A tryptophan, with its broad, flat indole ring, is the most distinctive residue of the mostly helical site considered here. It belongs to the target, a RelE/ParE family toxin of a type II toxin-antitoxin system from a Verrucomicrobiota bacterium.

The target sequence, possibly one domain of the protein, is: MVVGGSRPTCDSAHRSGFGTSACAHPIHCVVNVRKTDAFLADVQRQFEWYAIHAGWDVAEHYLAAVEAACQLLGRHPQLGPRGGFVHPRLREWRSFVVFRPFKKHMVFYEVTGDDVVMRRAMHGHRDLPRRLLEPPGTP

The starting design, an 88-residue minibinder, is: DIEALLAFLAQFLKGFAKLLRKARKSPNFPRVYRANRHEIEKLPRKLQEFLEKNARGEVTRDEIWELMVFLVELIRRIRRQLEEEEEQ

The predicted pose of the binder on its target:
């Protein structure tokens, strides 16, 4: 990513008169989306499953939908609700349902400083806390 | 894991080649090619540069992901353009 610095206007968050709207960082223009190894492994495994069982076109659509979700979350980091997980490592994680037709797929991420960090991608809702803490599928 | 991600990318390249072979048979291919000319004609050089970096062990995970996304977006756009012309 080339640093142009030509679109810097997010620096205008001095609205302390409206209560607690403290913008420590410009809204969306400098938030980077990083993808962890676990996230990439989750996506790869799901892609391969779709390629084998549903067809290459569906697998490509899945990858595009996941990337679109990542880009949206980079612009709107607070869009996904906090998951309400009790486990200390998951407490700050947020979730986001992937776009149609993949509405049973979720991505899990957290906002750390200037980054949106994509942590996991899961299908279904069963036993999420346990599955989120386990390593990705077979290495 | 870089190796797993590289295998992932190889599958996208195979899929793209198949799409282009099918697209070349369409009577609308000249128009679809023209609409995507800039991206299609960049691809050989992007791939050559990528392969040279890979041979030196200098390819990063982000670069692999970016190339995969580039391919997927191009594949989907071409496929969509071909389908739109079939709907008349």
């Amino acid at each position: 990513m080339v640093v142009g610095g030509s679109r810097p206007t997010c620096d205008s968050a001095h609205r302390s008169g409206f209560g607690t709207s403290a913008c420590a960082h410009p809204i969306h223009c400098v938030v980077n989306v990083r993808k962890t190894d676990a996230f990439l492994a989750d996506v790869q495994r799901q892609f391969e499953w779709y390629a084998i069982h549903a067809g290459w076109d569906v697998a490509e659509h899945y990858l595009a939908a996941v990337e679109a979700a990542c880009q949206l979350l980079g612009r709107h980091p607070q869009l996904g609700p906090r998951g309400g997980f009790v486990h200390p490592r998951l407490r700050e994680w947020r979730s986001f349902v992937v776009f149609r037709p993949f509405k049973k797929h979720m991505v899990f991420y957290e906002v750390t400083g200037d980054d949106v960090v994509m942590r996991r991608a899961m299908h279904g809702h069963r036993d999420l806390p346990r599955r989120l803490l386990e390593p990705p599928g077979t290495p | 894991d870089i190796e797993a991600l590289l295998a992932f990318l190889a599958q996208f390249l195979k899929g793209f080649a198949k799409l282009l072979r099918k697209a070349r048979k369409s009577p609308n291919f000249p128009r679809v090619y023209r609409a995507n000319r800039h991206e299609i004609e960049k691809l050989p050089r992007k791939l050559q540069e990528f392969l040279e970096k890979n041979a030196r062990g200098e390819v990063t995970r982000d670069e692999i992901w970016e190339l995969m996304v580039f391919l997927v977006e191009l594949i989907r756009r071409i496929r969509r353009q071909l389908e739109e012309e079939e709907e008349q």

All structures and effects on binding come from computer modelling, and none is measured. Each design adds mutations to the current lead, the best binder so far, and is compared with it.

Problem: What does Phe12Lys, in the binder's first helix, do to the starting design?

Solution: The modelled interface deteriorates. Phe12 rests against target Phe47, whereas the lysine variant cannot be placed reliably. Trading a ring for a charged chain probably spoils a nonpolar contact. The starting design remains the lead.

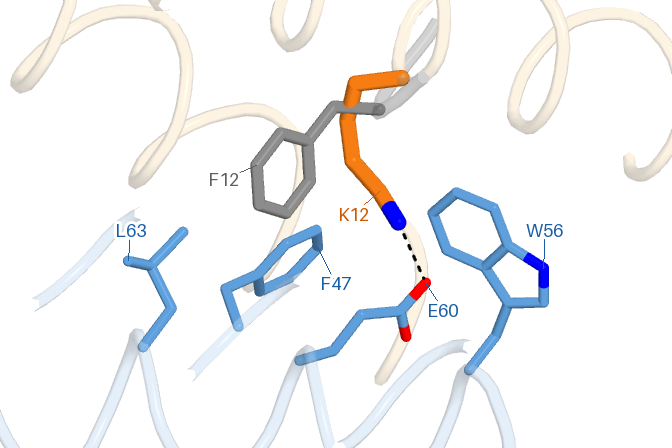
Phe12Lys is overlaid in orange on the gray original side chain, with target Phe47, Trp56, Glu60 and Leu63 in blue. Throughout, dashed lines are the polar contacts of just the one model drawn; the description keeps to bonds found in a majority of the models.

Problem: How does Phe8Ile, a turn earlier in that helix, fare?

Solution: It improves the modelled interface. Phe8 touches target Phe47, and isoleucine keeps that contact while also meeting target Glu48. A compact, branched hydrophobe may fit here more easily than a ring. This design becomes the current lead.

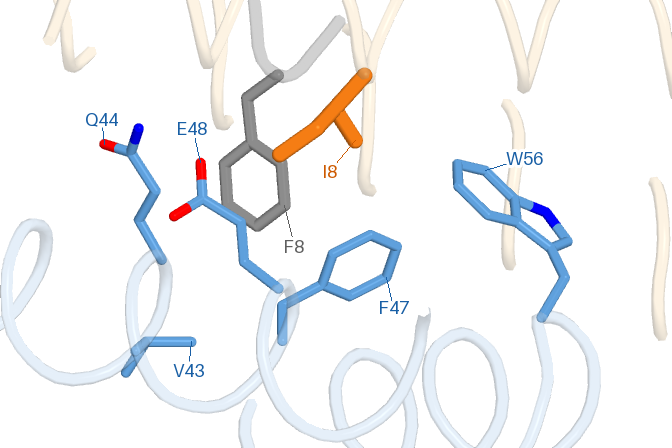
Phe8Ile is shown with target Val43, Gln44, Phe47, Glu48 and Trp56.

Problem: What follows from Arg61Leu in the binder's third helix?

Solution: The modelled interface deteriorates, and the mutation is dropped. Arg61 lies against target Leu40 and hydrogen-bonds to target Gln44. With leucine, the binder's position is uncertain. Leucine supplies nonpolar surface but lacks arginine's reach and polar tip, which may be what matters.

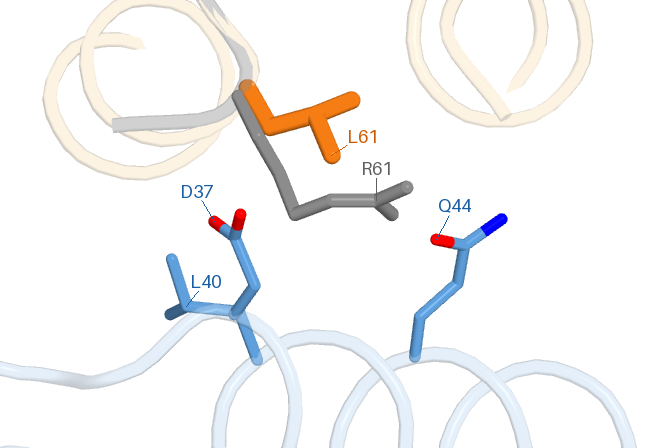
Arg61Leu is overlaid on the earlier pose beside target Asp37, Leu40 and Gln44.

Problem: Further along the third helix, what is the effect of Arg79Gln?

Solution: The modelled interface deteriorates sharply. Arg79 forms a salt bridge with target Glu60, and the glutamine variant has no dependable placement. A shorter, neutral amide apparently cannot substitute for that charge pairing, so the lead keeps arginine.

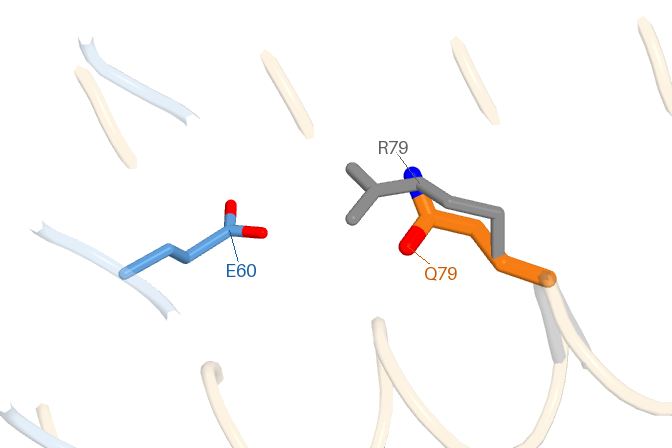
Arg79Gln is overlaid on the earlier pose beside target Glu60.

Problem: And what about Arg79Phe?

Solution: Here too the modelled interface deteriorates steeply. The salt bridge from Arg79 to target Glu60 is impossible with phenylalanine, and no trustworthy arrangement emerges. Polar and aromatic replacements fare alike, suggesting that the position needs its positive charge. The lead is unchanged.

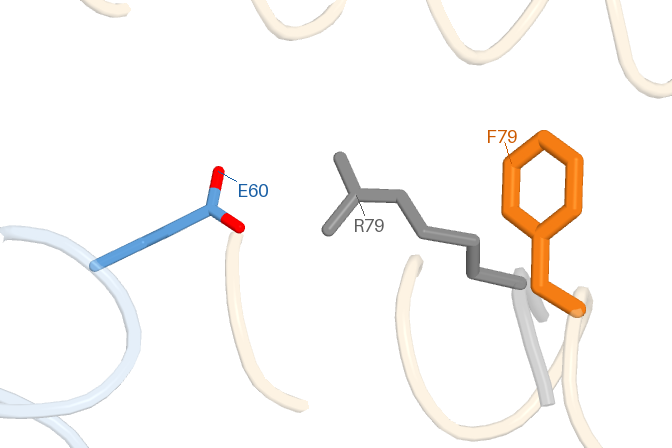
Arg79Phe is overlaid on the earlier pose next to target Glu60.

Problem: How does Phe12Trp+Arg76Ser, spanning the first and third helices, compare?

Solution: The modelled interface deteriorates greatly, and neither mutation is kept. In the current lead, Phe12 nestles among target Phe47, Trp56, Glu60 and Leu63, while Arg76 leans on target His61. The variant's placement is unresolved. Tryptophan may crowd its neighbours and serine may fall short, but their effects cannot be separated here.

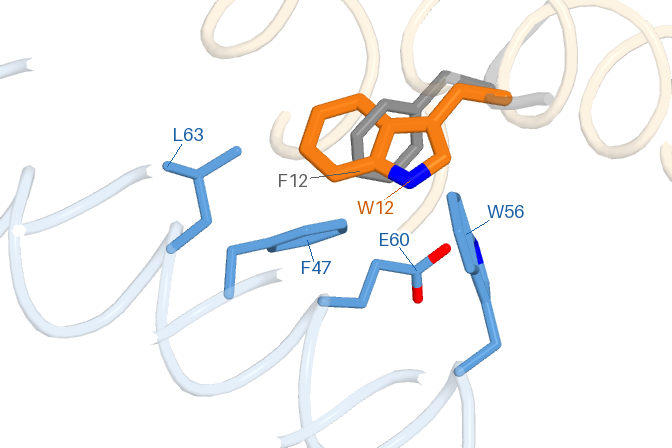
The Phe12Trp mutation is overlaid on the earlier pose among target Phe47, Trp56, Glu60 and Leu63.

Problem: What happens with Gly15Arg in the first helix?

Solution: The modelled interface improves. Gly15 has no consistent contact with the target. Arginine lies along target Trp56 and forms salt bridges with target Asp57 and Glu60. Its long stem and positive tip seem well matched to a ring flanked by acids. Arg15 joins the lead.

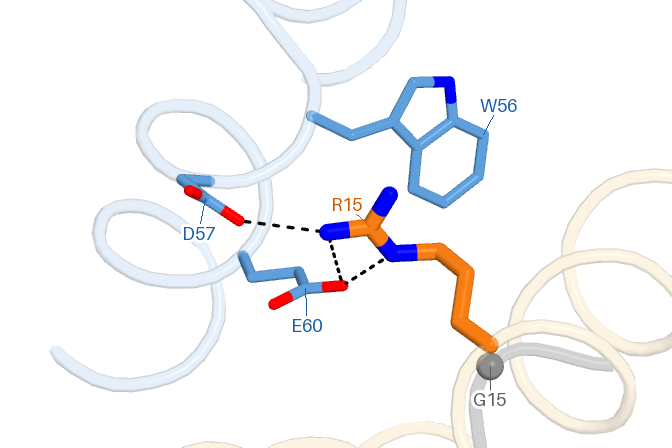
Gly15Arg is shown with target Trp56, Asp57 and Glu60.

Problem: What does Glu73Ile do in the third helix?

Solution: It improves the modelled interface and is carried forward. Glu73 only grazes target Glu67 and Gln71, and isoleucine just brushes Glu67. Meanwhile, binder Arg61 loses a salt bridge to target Asp37. These contacts do not explain the gain, though removing a negative charge near Glu67 may ease repulsion.

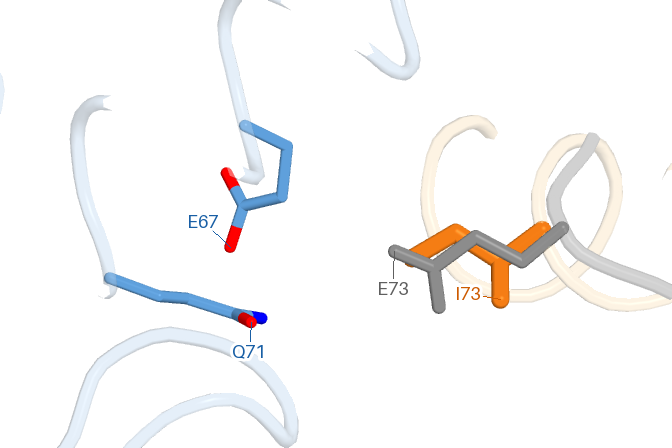
Glu73Ile is shown with target Glu67 and Gln71.

Problem: How does the third helix respond to Met68Lys?

Solution: The modelled interface deteriorates. Met68 sits against target Leu63, whereas lysine hydrogen-bonds to target Gln44 instead. Binder Glu66 gains a salt bridge to target Lys35, but binder Arg61 leaves target Leu40. The new polar links apparently do not repay the lost nonpolar packing, and Met68 stays.

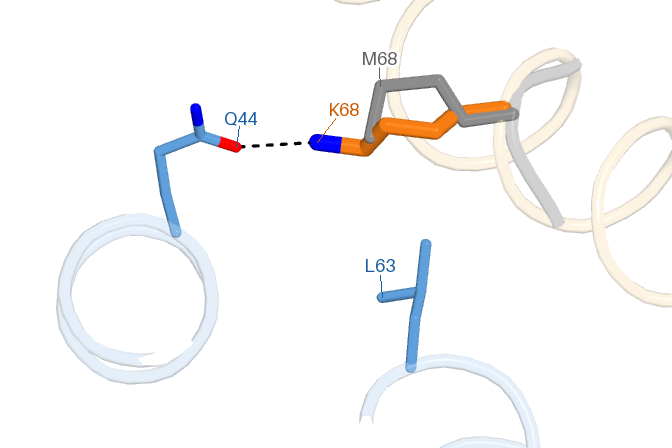
Met68Lys is shown with target Gln44 and Leu63.

Problem: Back in the first helix, what comes of Arg15His?

Solution: The modelled interface deteriorates, so Arg15 is retained. Histidine still touches target Trp56, but a hydrogen bond to target Glu60 replaces the salt bridges to Asp57 and Glu60. Elsewhere, binder Arg61 pairs with target Asp37 and binder Trp65 hydrogen-bonds to target Glu67, while binder Ile8 loses Trp56. A shorter, mostly neutral side chain probably serves the acidic patch less well.

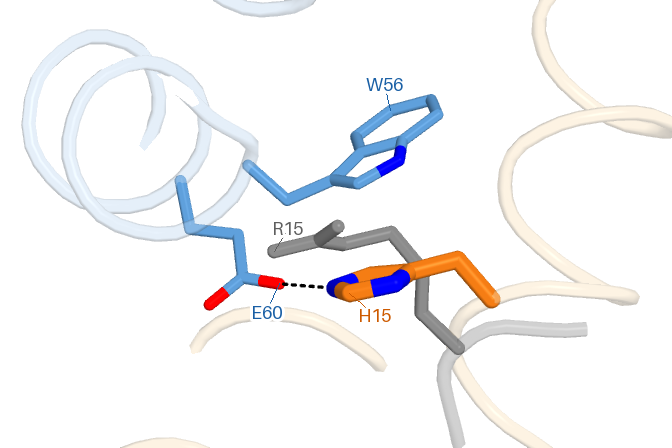
Arg15His is shown with target Trp56 and Glu60, the old binder overlaid on the new pose.

Problem: What does Arg15Tyr do at the same position?

Solution: The modelled interface deteriorates markedly. Tyrosine gives up arginine's salt bridges and its contact with target Trp56, only skimming target Glu60. Binder Ile8 loses target Glu48, and binder Val72 shifts from target Leu63 to Ala64. As with histidine, a ring seems a poor substitute for a flexible cation. The current lead stands.

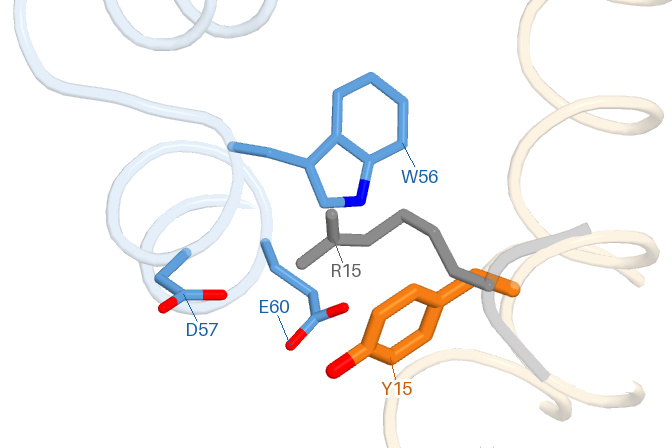
Tyrosine replaces binder Arg15 beside target Trp56, Asp57 and Glu60.

Problem: What is the result of Trp65Tyr in the third helix?

Solution: The modelled interface improves, giving a new lead. Both rings contact target Lys35, Leu40, Val43 and Leu63. Neighbouring binder Glu66 gains a salt bridge to Lys35, although it also approaches the like charge of target Glu67. The smaller ring may let the helix settle more comfortably, but its unchanged partners leave the cause uncertain.

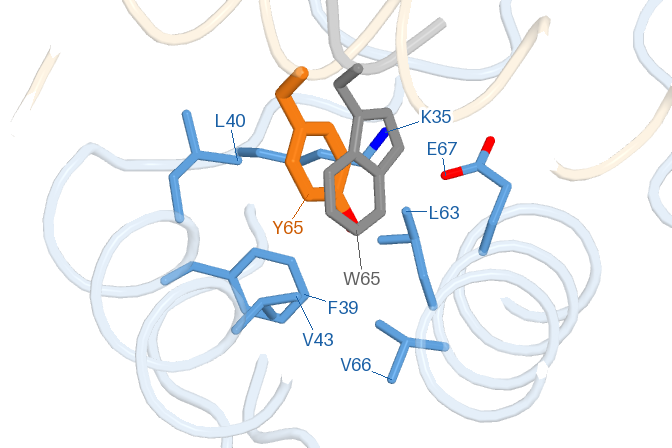
Trp65Tyr is shown with target Lys35, Phe39, Leu40, Val43, Leu63, Val66 and Glu67.

Problem: How does Gln11Met fare in the first helix?

Solution: The modelled interface is essentially unchanged. Glutamine and methionine both rest on target Trp56, so a flexible chain of about this length may suffice, polar or not. The lead keeps Gln11.

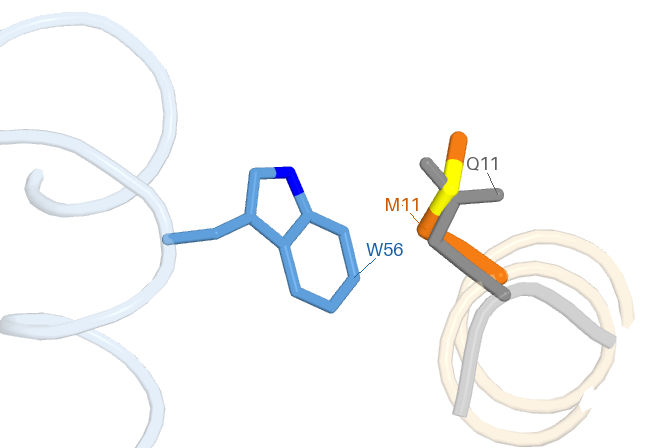
Gln11Met is shown with target Trp56.

Problem: What follows from Val72Glu in the third helix?

Solution: The modelled interface deteriorates severely, and the mutation is discarded. Val72 fits against target Glu60 and Leu63, while the glutamate variant cannot be positioned with confidence. A longer, negative side chain would plausibly repel Glu60 and be hard to bury beside Leu63.

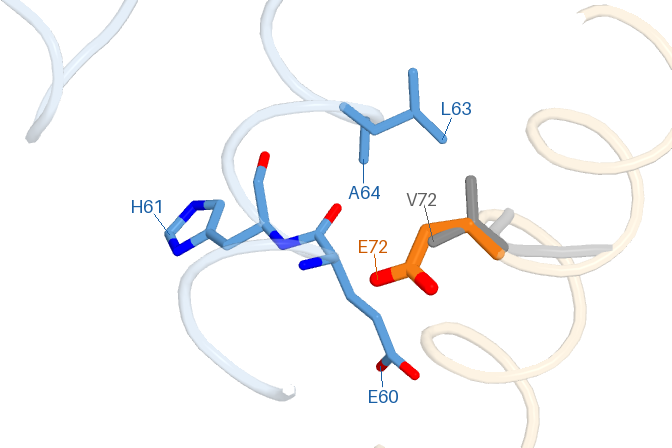
Val72Glu is overlaid on the earlier pose near target Glu60, His61, Leu63 and Ala64.

Problem: What does Arg76Ser do on its own?

Solution: It makes the modelled interface deteriorate. Arg76 reaches target His61, but serine holds no lasting contact with the target and is probably too short to span the gap. Arginine stays in the lead.

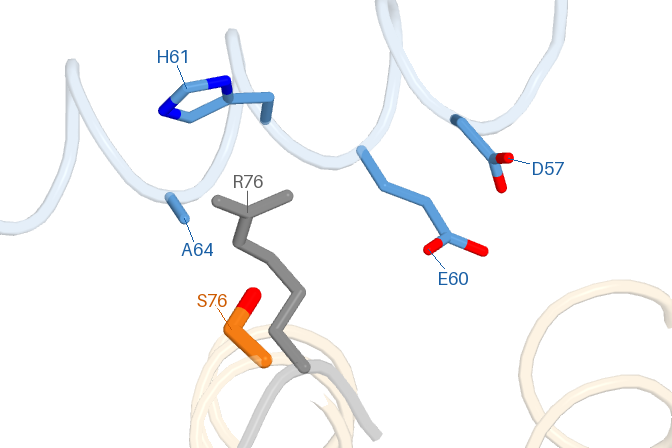
Arg76Ser is shown with target Asp57, Glu60, His61 and Ala64.

Problem: What is the effect of Phe12Glu in the first helix?

Solution: The modelled interface deteriorates sharply, and the lead is unaltered. Phe12 contacts target Phe47, Trp56, Glu60 and Leu63. With glutamate the binder adopts a different pose, in which this residue touches target Leu72, forms a salt bridge with target Arg75 and hydrogen-bonds to target His76. Together with the lysine result, this suggests that the original pocket disfavors either charge.

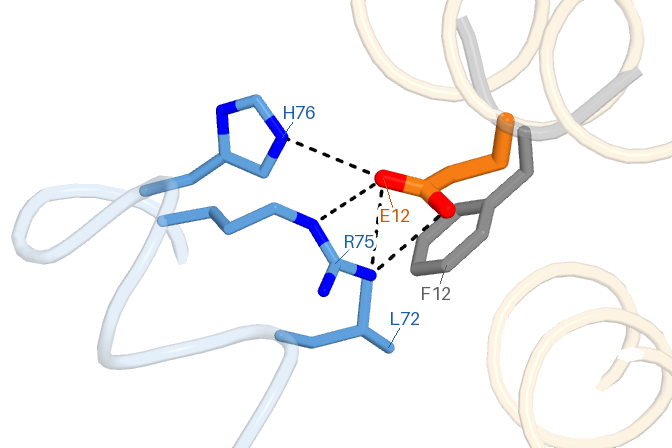
Phe12Glu is shown with target Leu72, Arg75 and His76, the old binder overlaid on the new pose.

Problem: How does Arg61Ile+Arg76His, both in the third helix, compare?

Solution: The modelled interface deteriorates greatly, so both arginines remain. Ile61 keeps the contact with target Leu40 but loses the hydrogen bond to target Gln44. Binder His76, like the arginine, touches target His61, and binder Glu66 moves away from target Glu67. Removing positive charge opposite an acidic surface may be costly, though neither mutation is isolated.

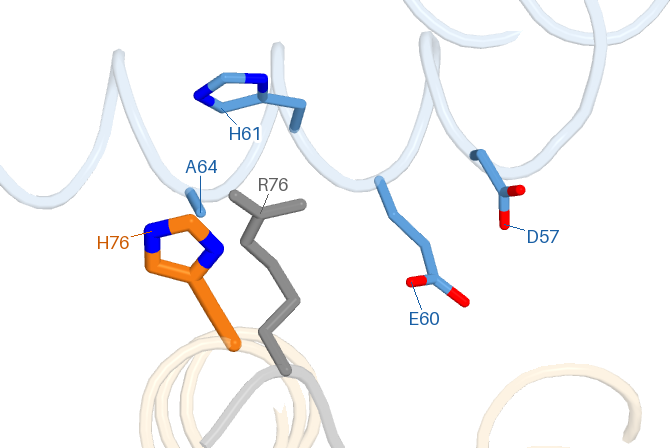
The Arg76His mutation is shown with target Asp57, Glu60, His61 and Ala64.

Problem: What happens with the adjacent pair Tyr65His+Glu66Ser?

Solution: The modelled interface deteriorates steeply, and the pair is set aside. In the lead, Tyr65 covers target Lys35, Leu40, Val43 and Leu63, and Glu66 pairs with Lys35 while lying near target Glu67. The variant finds no reliable position. The smaller, more polar ring, the missing charge or both could be responsible.

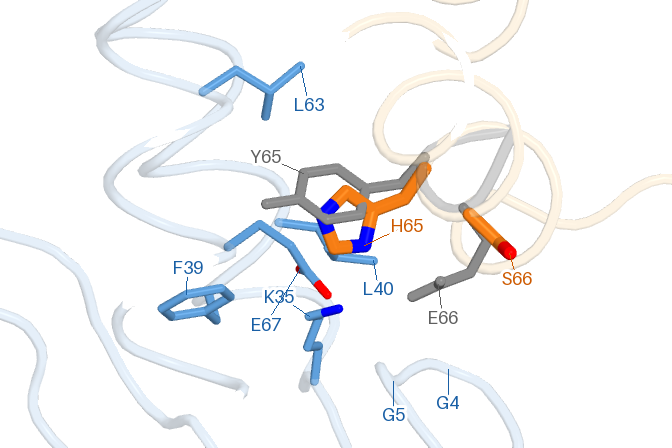
Tyr65His+Glu66Ser is overlaid on the earlier pose near target residues including Lys35, Leu40, Leu63 and Glu67.

Problem: What does Phe12Leu+Val72Ala, in the first and third helices, do?

Solution: The modelled interface improves, and both mutations are kept. Leu12 retains target Trp56 and Glu60 but gives up Phe47 and Leu63. Ala72, like valine, contacts target Glu60 and Leu63. Binder Ile73 now meets target Ala64, and binder Ile75 and Arg76 reach Glu60. Smaller nonpolar side chains may let the third helix draw closer, but the credit belongs to the pair.

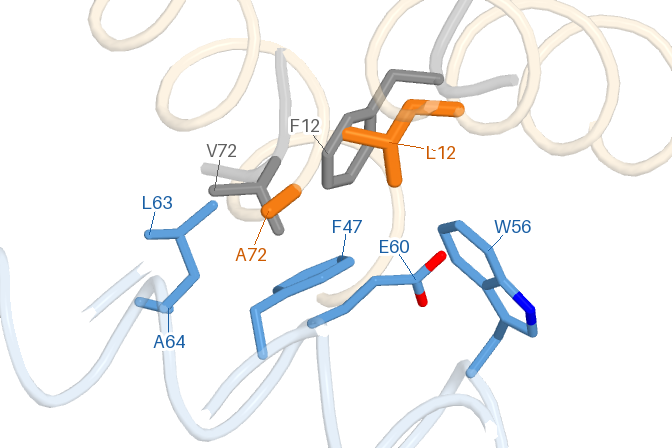
Phe12Leu+Val72Ala is shown with target Phe47, Trp56, Glu60, Leu63 and Ala64.

This last design is the best overall. It carries Phe8Ile+Phe12Leu+Gly15Arg+Trp65Tyr+Ala in place of Val72+Glu73Ile, and its interface is confidently modelled and predicted to be far better than that of the start.

Its sequence is: DIEALLAILAQLLKRFAKLLRKARKSPNFPRVYRANRHEIEKLPRKLQEFLEKNARGEVTRDEIYELMVFLAILIRRIRRQLEEEEEQ

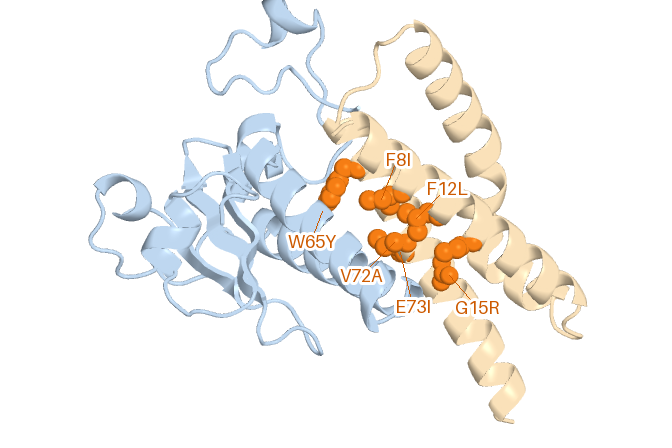
The final complex shows the target in pale blue, the binder in pale orange and the side chains that differ from the start as orange spheres.

For this target, the predictions favor long, positive side chains around an acidic patch. Binder Arg15 and Arg79 pair with target Asp57 and Glu60, with Arg15 also lying along target Trp56. Binder Arg76 reaches target Glu60 and His61, and binder Arg61 spans target Asp37 and Leu40.

Between these charges, the predictions favor well-fitted packing over bulk. On the binder, that means Ile8 against target Phe47, Glu48 and Trp56, Leu12 combined with Ala72 around target Glu60, and Ile73 by target Ala64. Binder Tyr65 suits the patch of target Leu40, Val43 and Leu63, with binder Met68 and Val69 also meeting Leu63. Binder position 11 accepts glutamine or methionine.

The changes predicted to be worth avoiding are either charge at binder position 12, lysine at 68, glutamate at 72, and shorter or neutral replacements for the arginines at 15, 61, 76 and 79.